# Antibody binding at a helical face of mRpL10

A glutamate projects from a helix of mRpL10, the Drosophila melanogaster large ribosomal subunit protein uL10m, with isoleucines, an arginine and an asparagine around it. An antibody Fv is modelled against this face and the neighbouring strand. All structures and binding effects described here come from computation, not from measurement.

Target sequence: RGKINIQRPKAPHYERARVVAVTQPKYPELPKAKSCFKTRAERTQQQQENPYNEIIAREVRNWLDHSRLVAFFHLSSITADDIFRVRVQLHKQNLHLKSYGSKIIEQAVKNTRYEAIVPLFHSNHCIVFSPDPEKTAALLRIVRRVPQMVLLGGIVEETMLSRNQLVAYAQMPGLHAVQAQLVQTLSQAPGHLIQQLQAHQNSFVQVLDVHAKNQMNEETPKST

Starting Fv: VH: EVQLVQSGAEVKKPGESLKISCKGSGYSFTSYWIGWVRQMPGKGLEWMGIIYPGDSYTRYSPSFQGQVTISADKSITTAYLQWSSLKASDTAMYYCARLDYGDYYPFDYWGQGTLVTVSS VL: DIVMTQTPLSSPVTLGQPASISCRSSQSLVHSYGNTYLSWLQQRPGQPPRLLIYKISNRFSGVPDRFSGSGAGTDFTLKISRVEAEDVGVYYCMQATQFPYTFGGGTKVEIK

Computed backbone of the complex, before any changes:
């Protein structure tokens, strides 16, 4: 475990700046072996009114608000042709691959329920958005062939899921089949239903459980 | 297929109002920026402003601030460029174009253009 | 405002020969929020502009591989390795990294 801790950003250092430059998909030309002195361009960019941040943050918030599936990935070095090919495959499944700067994402989610995602963006990353949470399986199938994209976790139906929870969600049948399996489980164990339902709650992803629980509690099926 | 279809050519007199349109189709209209670009006869391109139809946020180039109004109606997936009082110097070709910062494709699709002629 | 200066203003080229168009920005197009939006557009006679190159060097979908982009900092170049008859038109560089968005003055490519 002697890995560099990339979750604690420090002031720029020559060796660290070189490592960051090499691991980014393209060329961060500016922060080379410089002193603590910022260049004129860096000072100007930091001090100007920044409608650029506001513009892009609005786009990010819109995607978050209108996507029922959001998946976060660490992105290793990948060619523009390869990432374009992946984007096209994802788009055919209504999956939208996007990449935004971490400070823009932080600004977009500030004072929202999504603030917990900010730590995911300390490294090179990308995000996949979709209005269709049932496309999670298709997403993971496509990305399985892309070792440069490493799943970090996601959001399904407004609930945060870990990597393992999202993978488990993707392996479940469609929502109808999940409801049918729950009914089948309840039929096999009629006594102590509340305890078994709460035990199964731990095996379901937490986001799915909120919606399925509300539906199942109010629509208890009758025997045929 | 992504398409931006603009309203037809206009011939107007100075002082008249005008509203031209840009209808987007084949994509989620509220998820992409629409920008307006002017091209005066025989000249290059000038960015006029952008709008995000998802929340109607607008930004204008300083050269066009107060000169035009950019708006959108997301229910019919249409963006608009509007003048309250046209000048002869407004004679130009006007384009709309789509922009998405997250796809890496700024101004990836353009409308066919709307020629506006303002003459006495 | 970032001024985008293109050279040459006109580039008459023999069919099948290379063409090179330069674009210089008045300020560095510094990475802002992970991306540099330096693009090249082509406007054929009587047509709207179309995107050729985005983010300095990436070809947009459907753009032939004879088009390539390069550059860094304030200096950027569009190259056409073998000019074809369909390449006649005006080429623009554009920056969308910083408000207001600005275009170069254009370079007319024509066949001798």
């Amino acid at each position: 475990r002697g890995k560099i801790n990339i979750q604690r950003p420090k002031a720029p250092h020559y060796e660290r700046a070189r490592v960051v430059a090499v691991t980014q998909p393209k060329y961060p030309e500016l922060p080379k072996a410089k002193s603590c002195f910022k260049t004129r361009a860096e000072r100007t960019q930091q001090q100007q009114e920044n409608p650029y941040n506001e513009i892009i943050a609005r786009e990010v918030r819109n995607w978050l608000d209108h996507s029922r599936l959001v998946a976060f990935f660490h992105l290793s070095s990948i060619t523009a042709d390869d990432i374009f090919r992946v984007r096209v495959q994802l788009h055919k499944q209504n999956l939208h691959l996007k990449s935004y700067g971490s400070k823009i994402i932080e600004q977009a989610v500030k004072n929202t329920r999504y603030e917990a995602i900010v730590p995911l963006f300390h490294s090179n990353h990308c995000i996949v958005f979709s209005p269709d949470p049932e496309k999670t399986a298709a997403l993971l199938r496509i990305v399985r062939r892309v070792p440069q994209m490493v799943l970090l976790g996601g959001i399904v139906e407004e609930t945060m899921l870990s990597r393992n929870q999202l993978v488990a969600y993707a392996q479940m049948p469609g929502l109808h089949a999940v409801q049918a399996q729950l009914v089948q489980t309840l039929s096999q164990a009629p006594g102590h239903l509340i305890q078994q339902l709460q035990a199964h709650q731990n095996s379901f992803v937490q986001v799915l459980d909120v919606h399925a629980k509300n539906q199942m509690n109010e629509e208890t099926p009758k025997s045929t | 297929e992504v398409q931006l279809v603009q309203s037809g050519a206009e011939v107007k007199k100075p002082g008249e109002s005008l509203k031209i349109s840009c209808k987007g189709s084949g994509y989620s209209f509220t998820s992409y920026w629409i920008g307006w670009v002017r091209q005066m006869p025989g000249k290059g391109l000038e960015w006029m402003g952008i709008i995000y139809p998802g929340d109607s946020y607008t930004r204008y180039s300083p050269s066009f601030q107060g000169q035009v109004t950019i708006s959108a109606d997301k229910s019919i997936t249409t963006a608009y460029l509007q003048w309250s009082s046209l000048k002869a110097s407004d004679t130009a070709m006007y384009y709309c174009a789509r922009l998405d910062y997250g796809d890496y494709y700024p101004f990836d699709y353009w409308g066919q253009g709307t020629l506006v002629t303002v003459s006495s | 405002d970032i001024v985008m200066t293109q050279t040459p203003l006109s580039s008459p080229v023999t069919l099948g020969q290379p063409a090179s168009i330069s674009c210089r920005s008045s300020q560095s197009l510094v990475h802002s929020y992970g991306n540099t939006y330096l693009s090249w557009l082509q406007q054929r006679p009587g047509q709207p502009p179309r995107l050729l190159i985005y983010k300095i060097s990436n070809r947009f979908s459907g753009v032939p591989d004879r088009f390539s982009g390069s550059g860094a900092g304030t200096d950027f170049t569009l190259k056409i390795s073998r000019v074809e008859a369909e390449d006649v038109g005006v080429y623009y560089c554009m920056q969308a990294t910083q408000f207001p968005y600005t275009f170069g003055g254009g370079t007319k490519v024509e066949i001798k």

Numbering is sequential along each chain and follows no antibody scheme. Binder residues are labelled heavy or light.

The glutamate is target Glu59. At the start it hydrogen-bonds to heavy Trp33 and the backbone of heavy Tyr101 and Gly102. Salt bridges flank it: heavy Asp55 pairs with target Arg58, heavy Asp100 with target Lys98, and heavy Asp103 with target Arg87 and Lys98.

## 1. Swaps in CDR-H2, H3 and L1

With heavy Arg59Val, heavy Gly102Asp and light Tyr33Ala, predicted affinity decreases sharply, and the binder has no reliable pose. In the starting design, heavy Arg59 rests against target Pro51, and light Tyr33 contacts target Asn53 and Ile104. The backbone of heavy Gly102 bonds to target Glu59 and Ser99, so an aspartate there could crowd the loop and repel the glutamate. No swap is isolated, and none is kept.

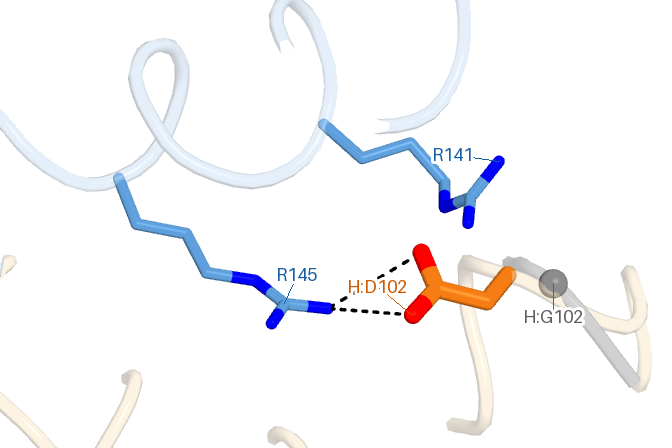
Heavy Gly102Asp, with the old binder laid onto the new pose, shows the old residue in gray, the new side chain in orange and target Arg141 and Arg145 in blue. Here and below, any dashes link polar atoms that lie close in one sampled model; some don't hold up in repeat predictions, and the text doesn't count them.

## 2. Swaps in CDR-H1, H3 and L3

Heavy Trp33Ile, heavy Tyr101Ala and light Thr97Leu together rank far worse than the start. Heavy Trp33 and Tyr101 originally cover target Ile55, and the tyrosine also reaches target Ile56, whereas light Thr97 only grazes target Tyr52. Removing both rings probably uncovers this hydrophobic patch, though the new pose is too uncertain to confirm it.

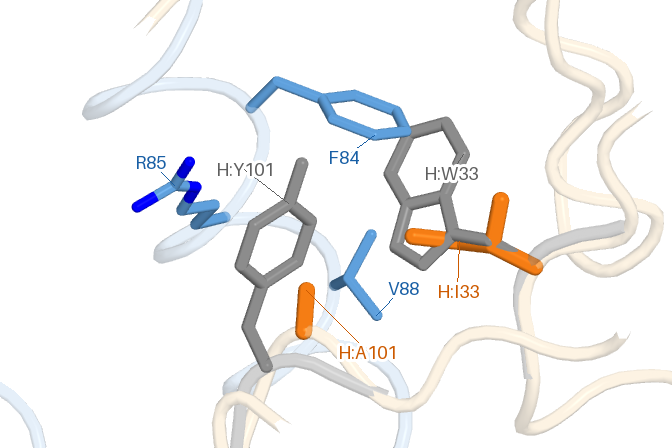
Heavy Tyr101Ala and Trp33Ile appear with target Phe84, Arg85 and Val88, the old binder overlaid on the new pose.

## 3. Swaps in CDR-H3 and L3

The variant with heavy Tyr105Phe, heavy Pro106Gly and light Tyr101Leu is predicted to bind better and becomes the best design so far. Heavy Tyr105 lies against target Phe84, while its replacement just brushes target Arg87. Heavy position 106 has no steady contact either way, and light Leu101 makes only a faint new one with target Tyr52.

The pose shifts: heavy Tyr101 gains a hydrogen bond to target Tyr52 but leaves target Ile55, and packing against target Pro51 is lost. Glycine may let CDR-H3 settle differently, but the contacts do not clearly explain the gain.

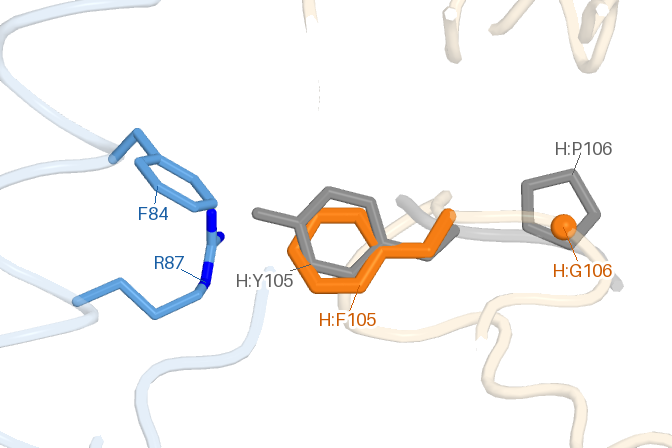
Heavy Tyr105Phe and Pro106Gly are shown with target Phe84 and Arg87.

## 4. Swaps in CDR-H1 and L3

Heavy Ser31Gly with light Leu101Tyr leaves predicted affinity about the same, and the pair is not kept. Heavy position 31 trades packing against target Trp63 for a backbone hydrogen bond to it. Light Tyr101 packs against and bonds to target Tyr52, which the leucine hardly reaches. Losses elsewhere may offset this, since heavy Tyr101 gives up its bond to target Tyr52 and heavy Gly102 its bond to target Glu59.

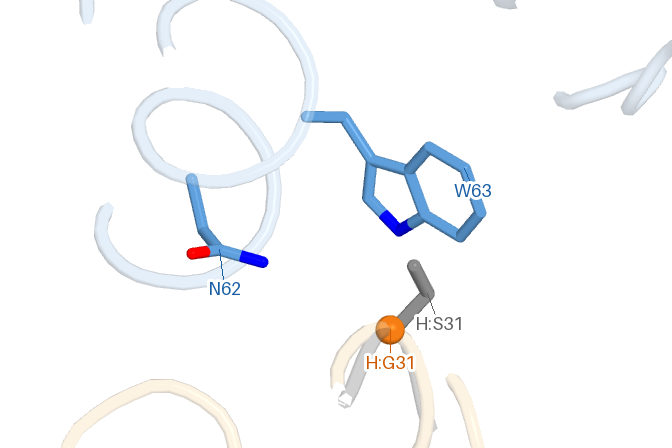
Heavy Ser31Gly appears with target Asn62 and Trp63, the old binder overlaid on the new pose.

## 5. Swaps in CDR-H3 and L3

Predicted affinity is far lower with heavy Tyr104Trp and light Leu101Tyr, and no dependable pose emerges. In the best design so far, heavy Tyr104 has no steady target contact and light Leu101 only skims target Tyr52. Since variant 4 tolerates the light swap, the bulky indole is the likelier cause.

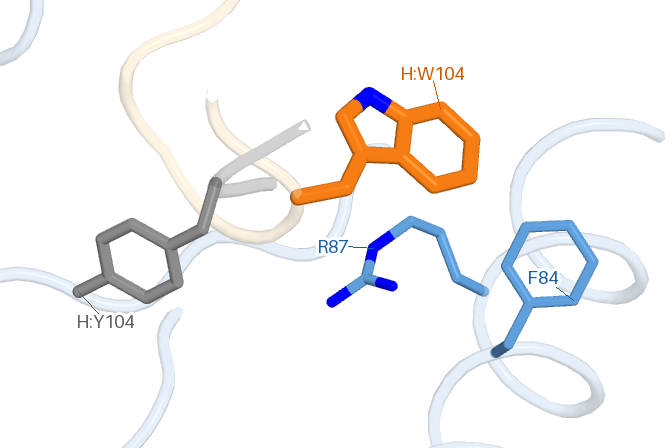
Heavy Tyr104Trp appears with target Phe84 and Arg87, the old binder overlaid on the new pose.

## 6. Swaps in CDR-H3 and L3

Heavy Tyr104Leu plus light Leu101Tyr ranks about level with variant 3, which remains the best design so far. Heavy Leu104, like the tyrosine, makes no lasting contact. Light Tyr101 again engages target Tyr52, but the pose shifts, and heavy Tyr101 loses its bond to that residue while heavy Asp103 loses its salt bridge to target Lys98. Variants 5 and 6 differ only at heavy position 104, which pins the earlier drop on tryptophan.

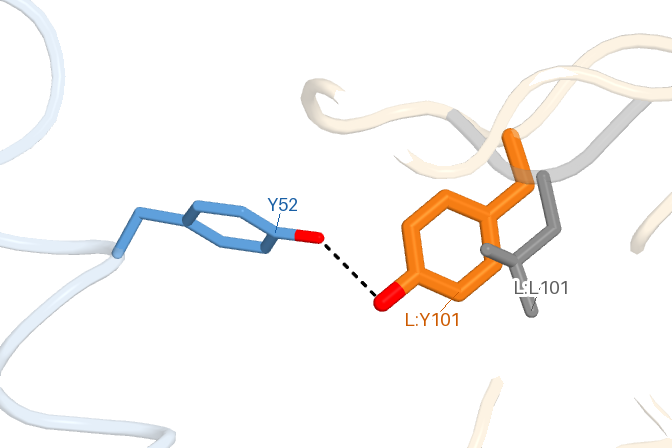
Light Leu101Tyr is shown with target Tyr52.

## 7. Swaps in CDR-L1 and L3

With light Ser32Glu and light Leu101Tyr, predicted affinity increases, and both swaps are carried forward. Light Ser32 has no steady partner, but the longer glutamate hydrogen-bonds to target Asn53. Light Tyr101 takes over from heavy Tyr101 in bonding to and packing against target Tyr52, and heavy Phe105 joins it on that ring. Packing also appears between heavy Trp33 and target Arg58, and between heavy Asp103 and target Arg87. Earlier variants restoring light Tyr101 show no net gain, which suggests that the glutamate helps without isolating its effect.

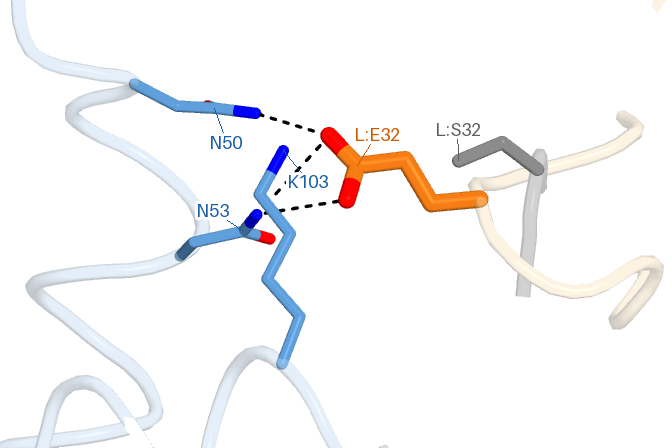
Light Ser32Glu is shown with target Asn50, Asn53 and Lys103.

## 8. Swaps in CDR-L1 and L3

Light Glu32Ser and light Phe99Tyr give a variant predicted to bind far worse, with no trustworthy pose. The first swap removes the glutamate that bonds to target Asn53. The second adds a hydroxyl to a ring seated against target Tyr52 and Ile55, where a polar group may lack room or a partner. Their effects are not separated here.

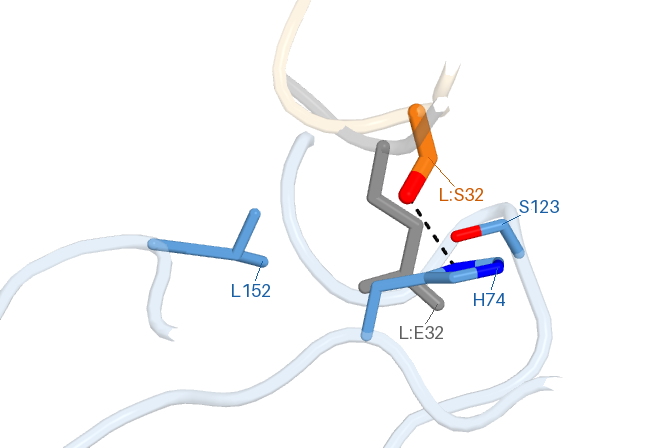
Light Glu32Ser appears with target His74, Ser123 and Leu152, the old binder overlaid on the new pose.

## 9. Swaps in CDR-H1, H2 and L3

The combination of heavy Tyr32Val, heavy Tyr52Lys, light Ala96Leu and light Gln98Met ranks far worse and cannot be placed with confidence. Beforehand, heavy Tyr32 lies against target Trp63 and bonds to target Lys98, while heavy Tyr52 spans target Arg58, Glu59 and Asn62. The light Ala96 backbone bonds to target Tyr52, which light Gln98 merely grazes. Losing the aromatic rings, putting lysine beside target Arg58 and crowding target Tyr52 could each contribute.

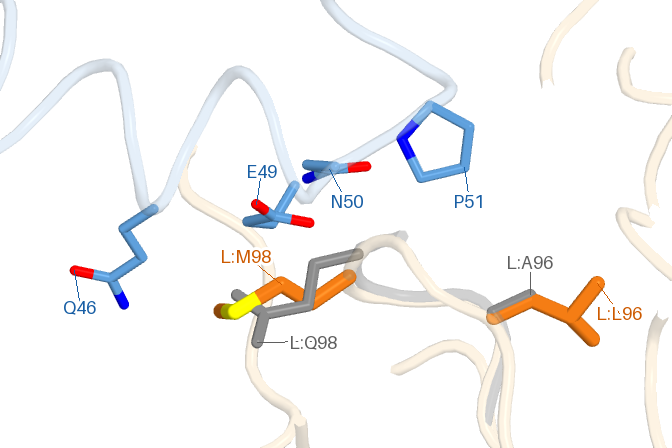
Light Gln98Met and Ala96Leu appear with target Gln46, Glu49, Asn50 and Pro51, the old binder overlaid on the new pose.

## 10. Swaps in CDR-H3 and L1

After heavy Phe107Met, heavy Tyr109Val and light Glu32Ser, predicted affinity is lower. Light position 32 loses its bond to target Asn53 and only brushes target Lys103. Neither heavy position contacts the target steadily, before or after, yet heavy Thr30 loses its bond to target Asn62 and heavy Tyr32 lets go of target Trp63 and Lys98. The replaced rings may support the binding loops from within the antibody.

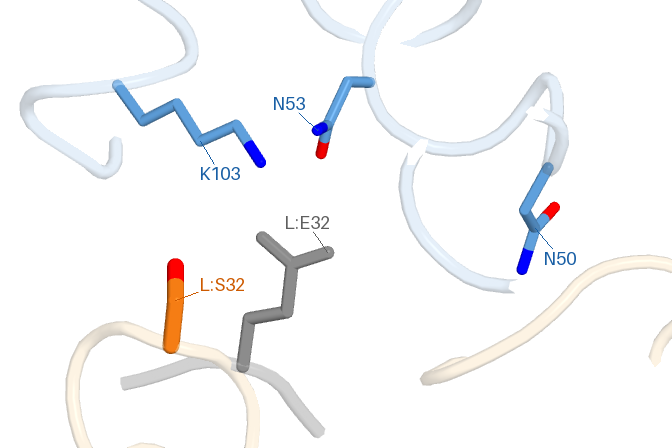
Light Glu32Ser is shown with target Asn50, Asn53 and Lys103.

## 11. Swaps in CDR-H3 and L1

Heavy Asp100Thr with light Glu32Ser brings a large decrease in predicted affinity and leaves the pose unresolved. Heavy Asp100 sits near the like charge of target Glu59, but it also forms a salt bridge with target Lys98, which threonine cannot do. Variant 10 keeps a pose with light Ser32, so this bridge probably matters more than the nearby repulsion.

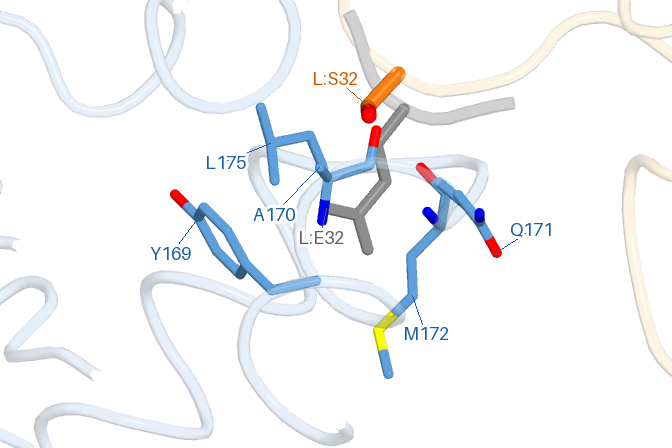
Light Glu32Ser appears with target Tyr169, Gln171, Met172 and Leu175, the old binder overlaid on the new pose.

## 12. Swaps in CDR-H2 and H3

Carrying heavy Tyr57Leu and heavy Tyr101Arg, the Fv is predicted to bind much worse and finds no convincing pose. In variant 7, still the best design so far, heavy Tyr57 covers target Ile55 and Arg58, and heavy Tyr101 covers target Ile56 and Glu59. Arginine might seem a match for the glutamate, but its charge probably suits the isoleucine surface poorly. The smaller leucine may cost packing as well.

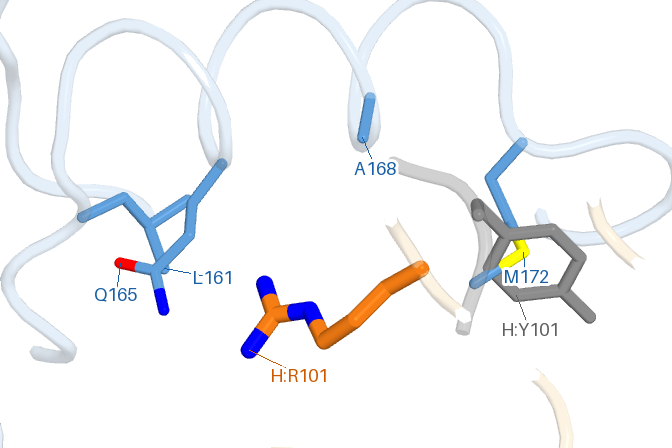
Heavy Tyr101Arg appears with target Leu161, Gln165, Ala168 and Met172, the old binder overlaid on the new pose.

## 13. Swaps in CDR-H1, H2, H3 and L1

For heavy Ser31His, heavy Gly54Ser, heavy Leu99Ile and light Glu32Ser, predicted affinity is higher, making this the best design so far. Where heavy Ser31 packs only against target Trp63, histidine reaches across target Asn62, Trp63 and His66 and hydrogen-bonds to the asparagine. Heavy Ser54 also bonds to target Asn62, where glycine has no steady contact. Heavy position 99 has no steady contact in either form.

The pose shifts, and light position 32 loses its bond to target Asn53, so that bond is dispensable here. Fuller contact around target Asn62 plausibly explains the gain, though no single swap can be credited.

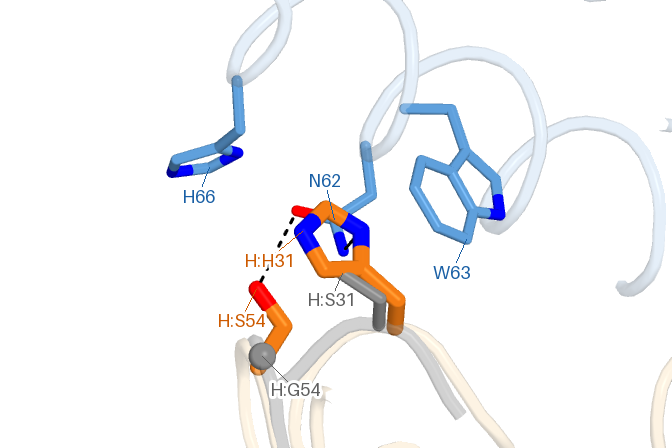
Heavy Ser31His and Gly54Ser are shown with target Asn62, Trp63 and His66.

## 14. Swaps in CDR-H1 and H3

Heavy Tyr32His with heavy Ile99Leu ranks worse. The tyrosine lies against target Trp63 and Lys98 and bonds to the lysine, whereas the shorter histidine scarcely reaches either. As the pose shifts, heavy His31 loses its bond to target Asn62 and its packing against target His66. Shorter reach is a likely cause, although heavy position 99, still without steady contact, could act through loop shape.

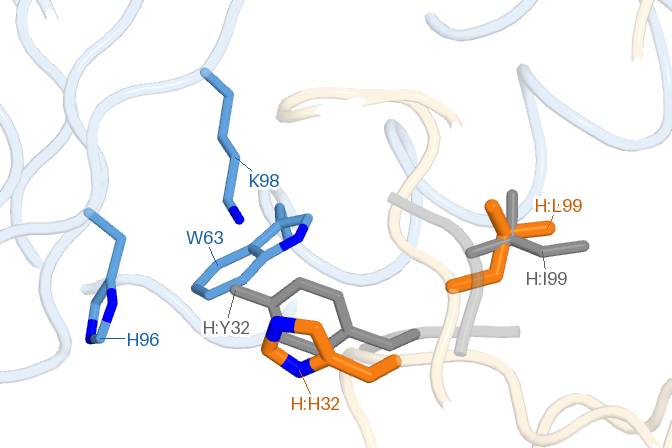
Heavy Tyr32His and Ile99Leu are shown with target Trp63, His96 and Lys98.

## 15. Swaps in CDR-H1, H2 and H3

With heavy Thr30Ser, heavy Ile50Leu and heavy Ile99Leu, predicted affinity decreases steeply. Heavy position 30 loses its backbone bond to target Asn62, heavy position 50 loses a marginal touch on target Ile55, and heavy position 99 again has no steady partner. In the shifted pose, heavy Arg59 reaches target Glu49 and Pro51, but heavy His31 leaves target His66 and heavy Tyr101 loses its backbone bond to target Glu59. Each swap removes a beta-branched side chain, which may alter how the loops are held.

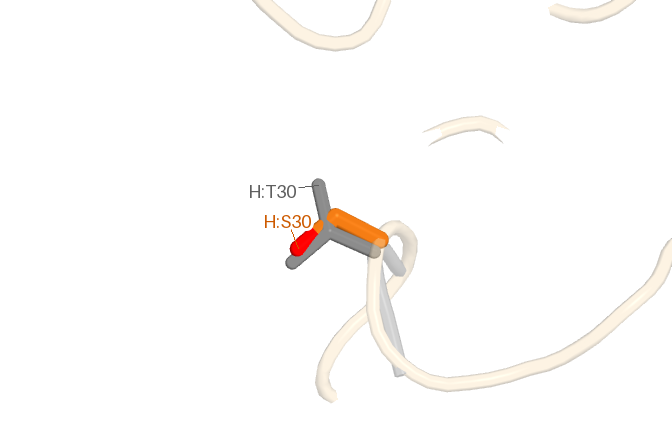
Heavy Thr30Ser is shown with the old binder overlaid on the new pose and no target residue close enough to draw.

## The resulting design

Variant 13 is the best overall and is predicted to bind far better than the start, with a confidently modelled interface. It carries heavy Ser31His, Gly54Ser, Leu99Ile, Tyr105Phe and Pro106Gly. The light chain is back to its starting sequence.

Final Fv: VH: EVQLVQSGAEVKKPGESLKISCKGSGYSFTHYWIGWVRQMPGKGLEWMGIIYPSDSYTRYSPSFQGQVTISADKSITTAYLQWSSLKASDTAMYYCARIDYGDYFGFDYWGQGTLVTVSS VL: DIVMTQTPLSSPVTLGQPASISCRSSQSLVHSYGNTYLSWLQQRPGQPPRLLIYKISNRFSGVPDRFSGSGAGTDFTLKISRVEAEDVGVYYCMQATQFPYTFGGGTKVEIK

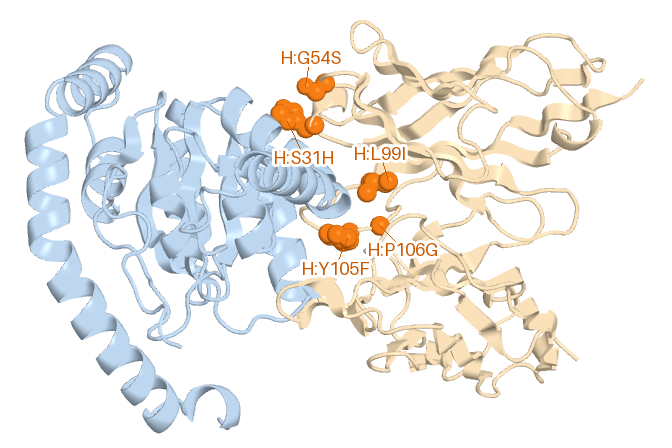
The whole final complex shows the target in pale blue, the binder in pale orange and the side chains that differ from the start as orange spheres.

## What this target wants from a binder

The predictions favor aromatic cover along the helix. Heavy Trp33, Tyr52, Tyr57 and Tyr101 lie over target Ile55, Ile56, Arg58 and Glu59, while heavy Phe105, light Phe99 and light Tyr101 surround target Tyr52. Around target Asn62 and Trp63 they favor side chains that can hydrogen-bond: the rings of heavy His31 and Tyr32, and the small heavy Ser54. Heavy Asp55, Asp100 and Asp103 supply acidic partners for target Arg58, Lys98 and Arg87, respectively, and heavy Gly102 brings its backbone up to target Glu59 and Ser99.

The predictions argue against tryptophan at heavy position 104. With less certainty, because the swaps come in groups, they also disfavor removing the central rings, placing charge at heavy positions 101 or 102, neutralizing heavy Asp100 and adding a hydroxyl to light Phe99. Residues with little or no target contact, such as heavy Ile50, Ile99, Phe107 and Tyr109, also call for care, since even conservative swaps among them accompany lower predicted affinity.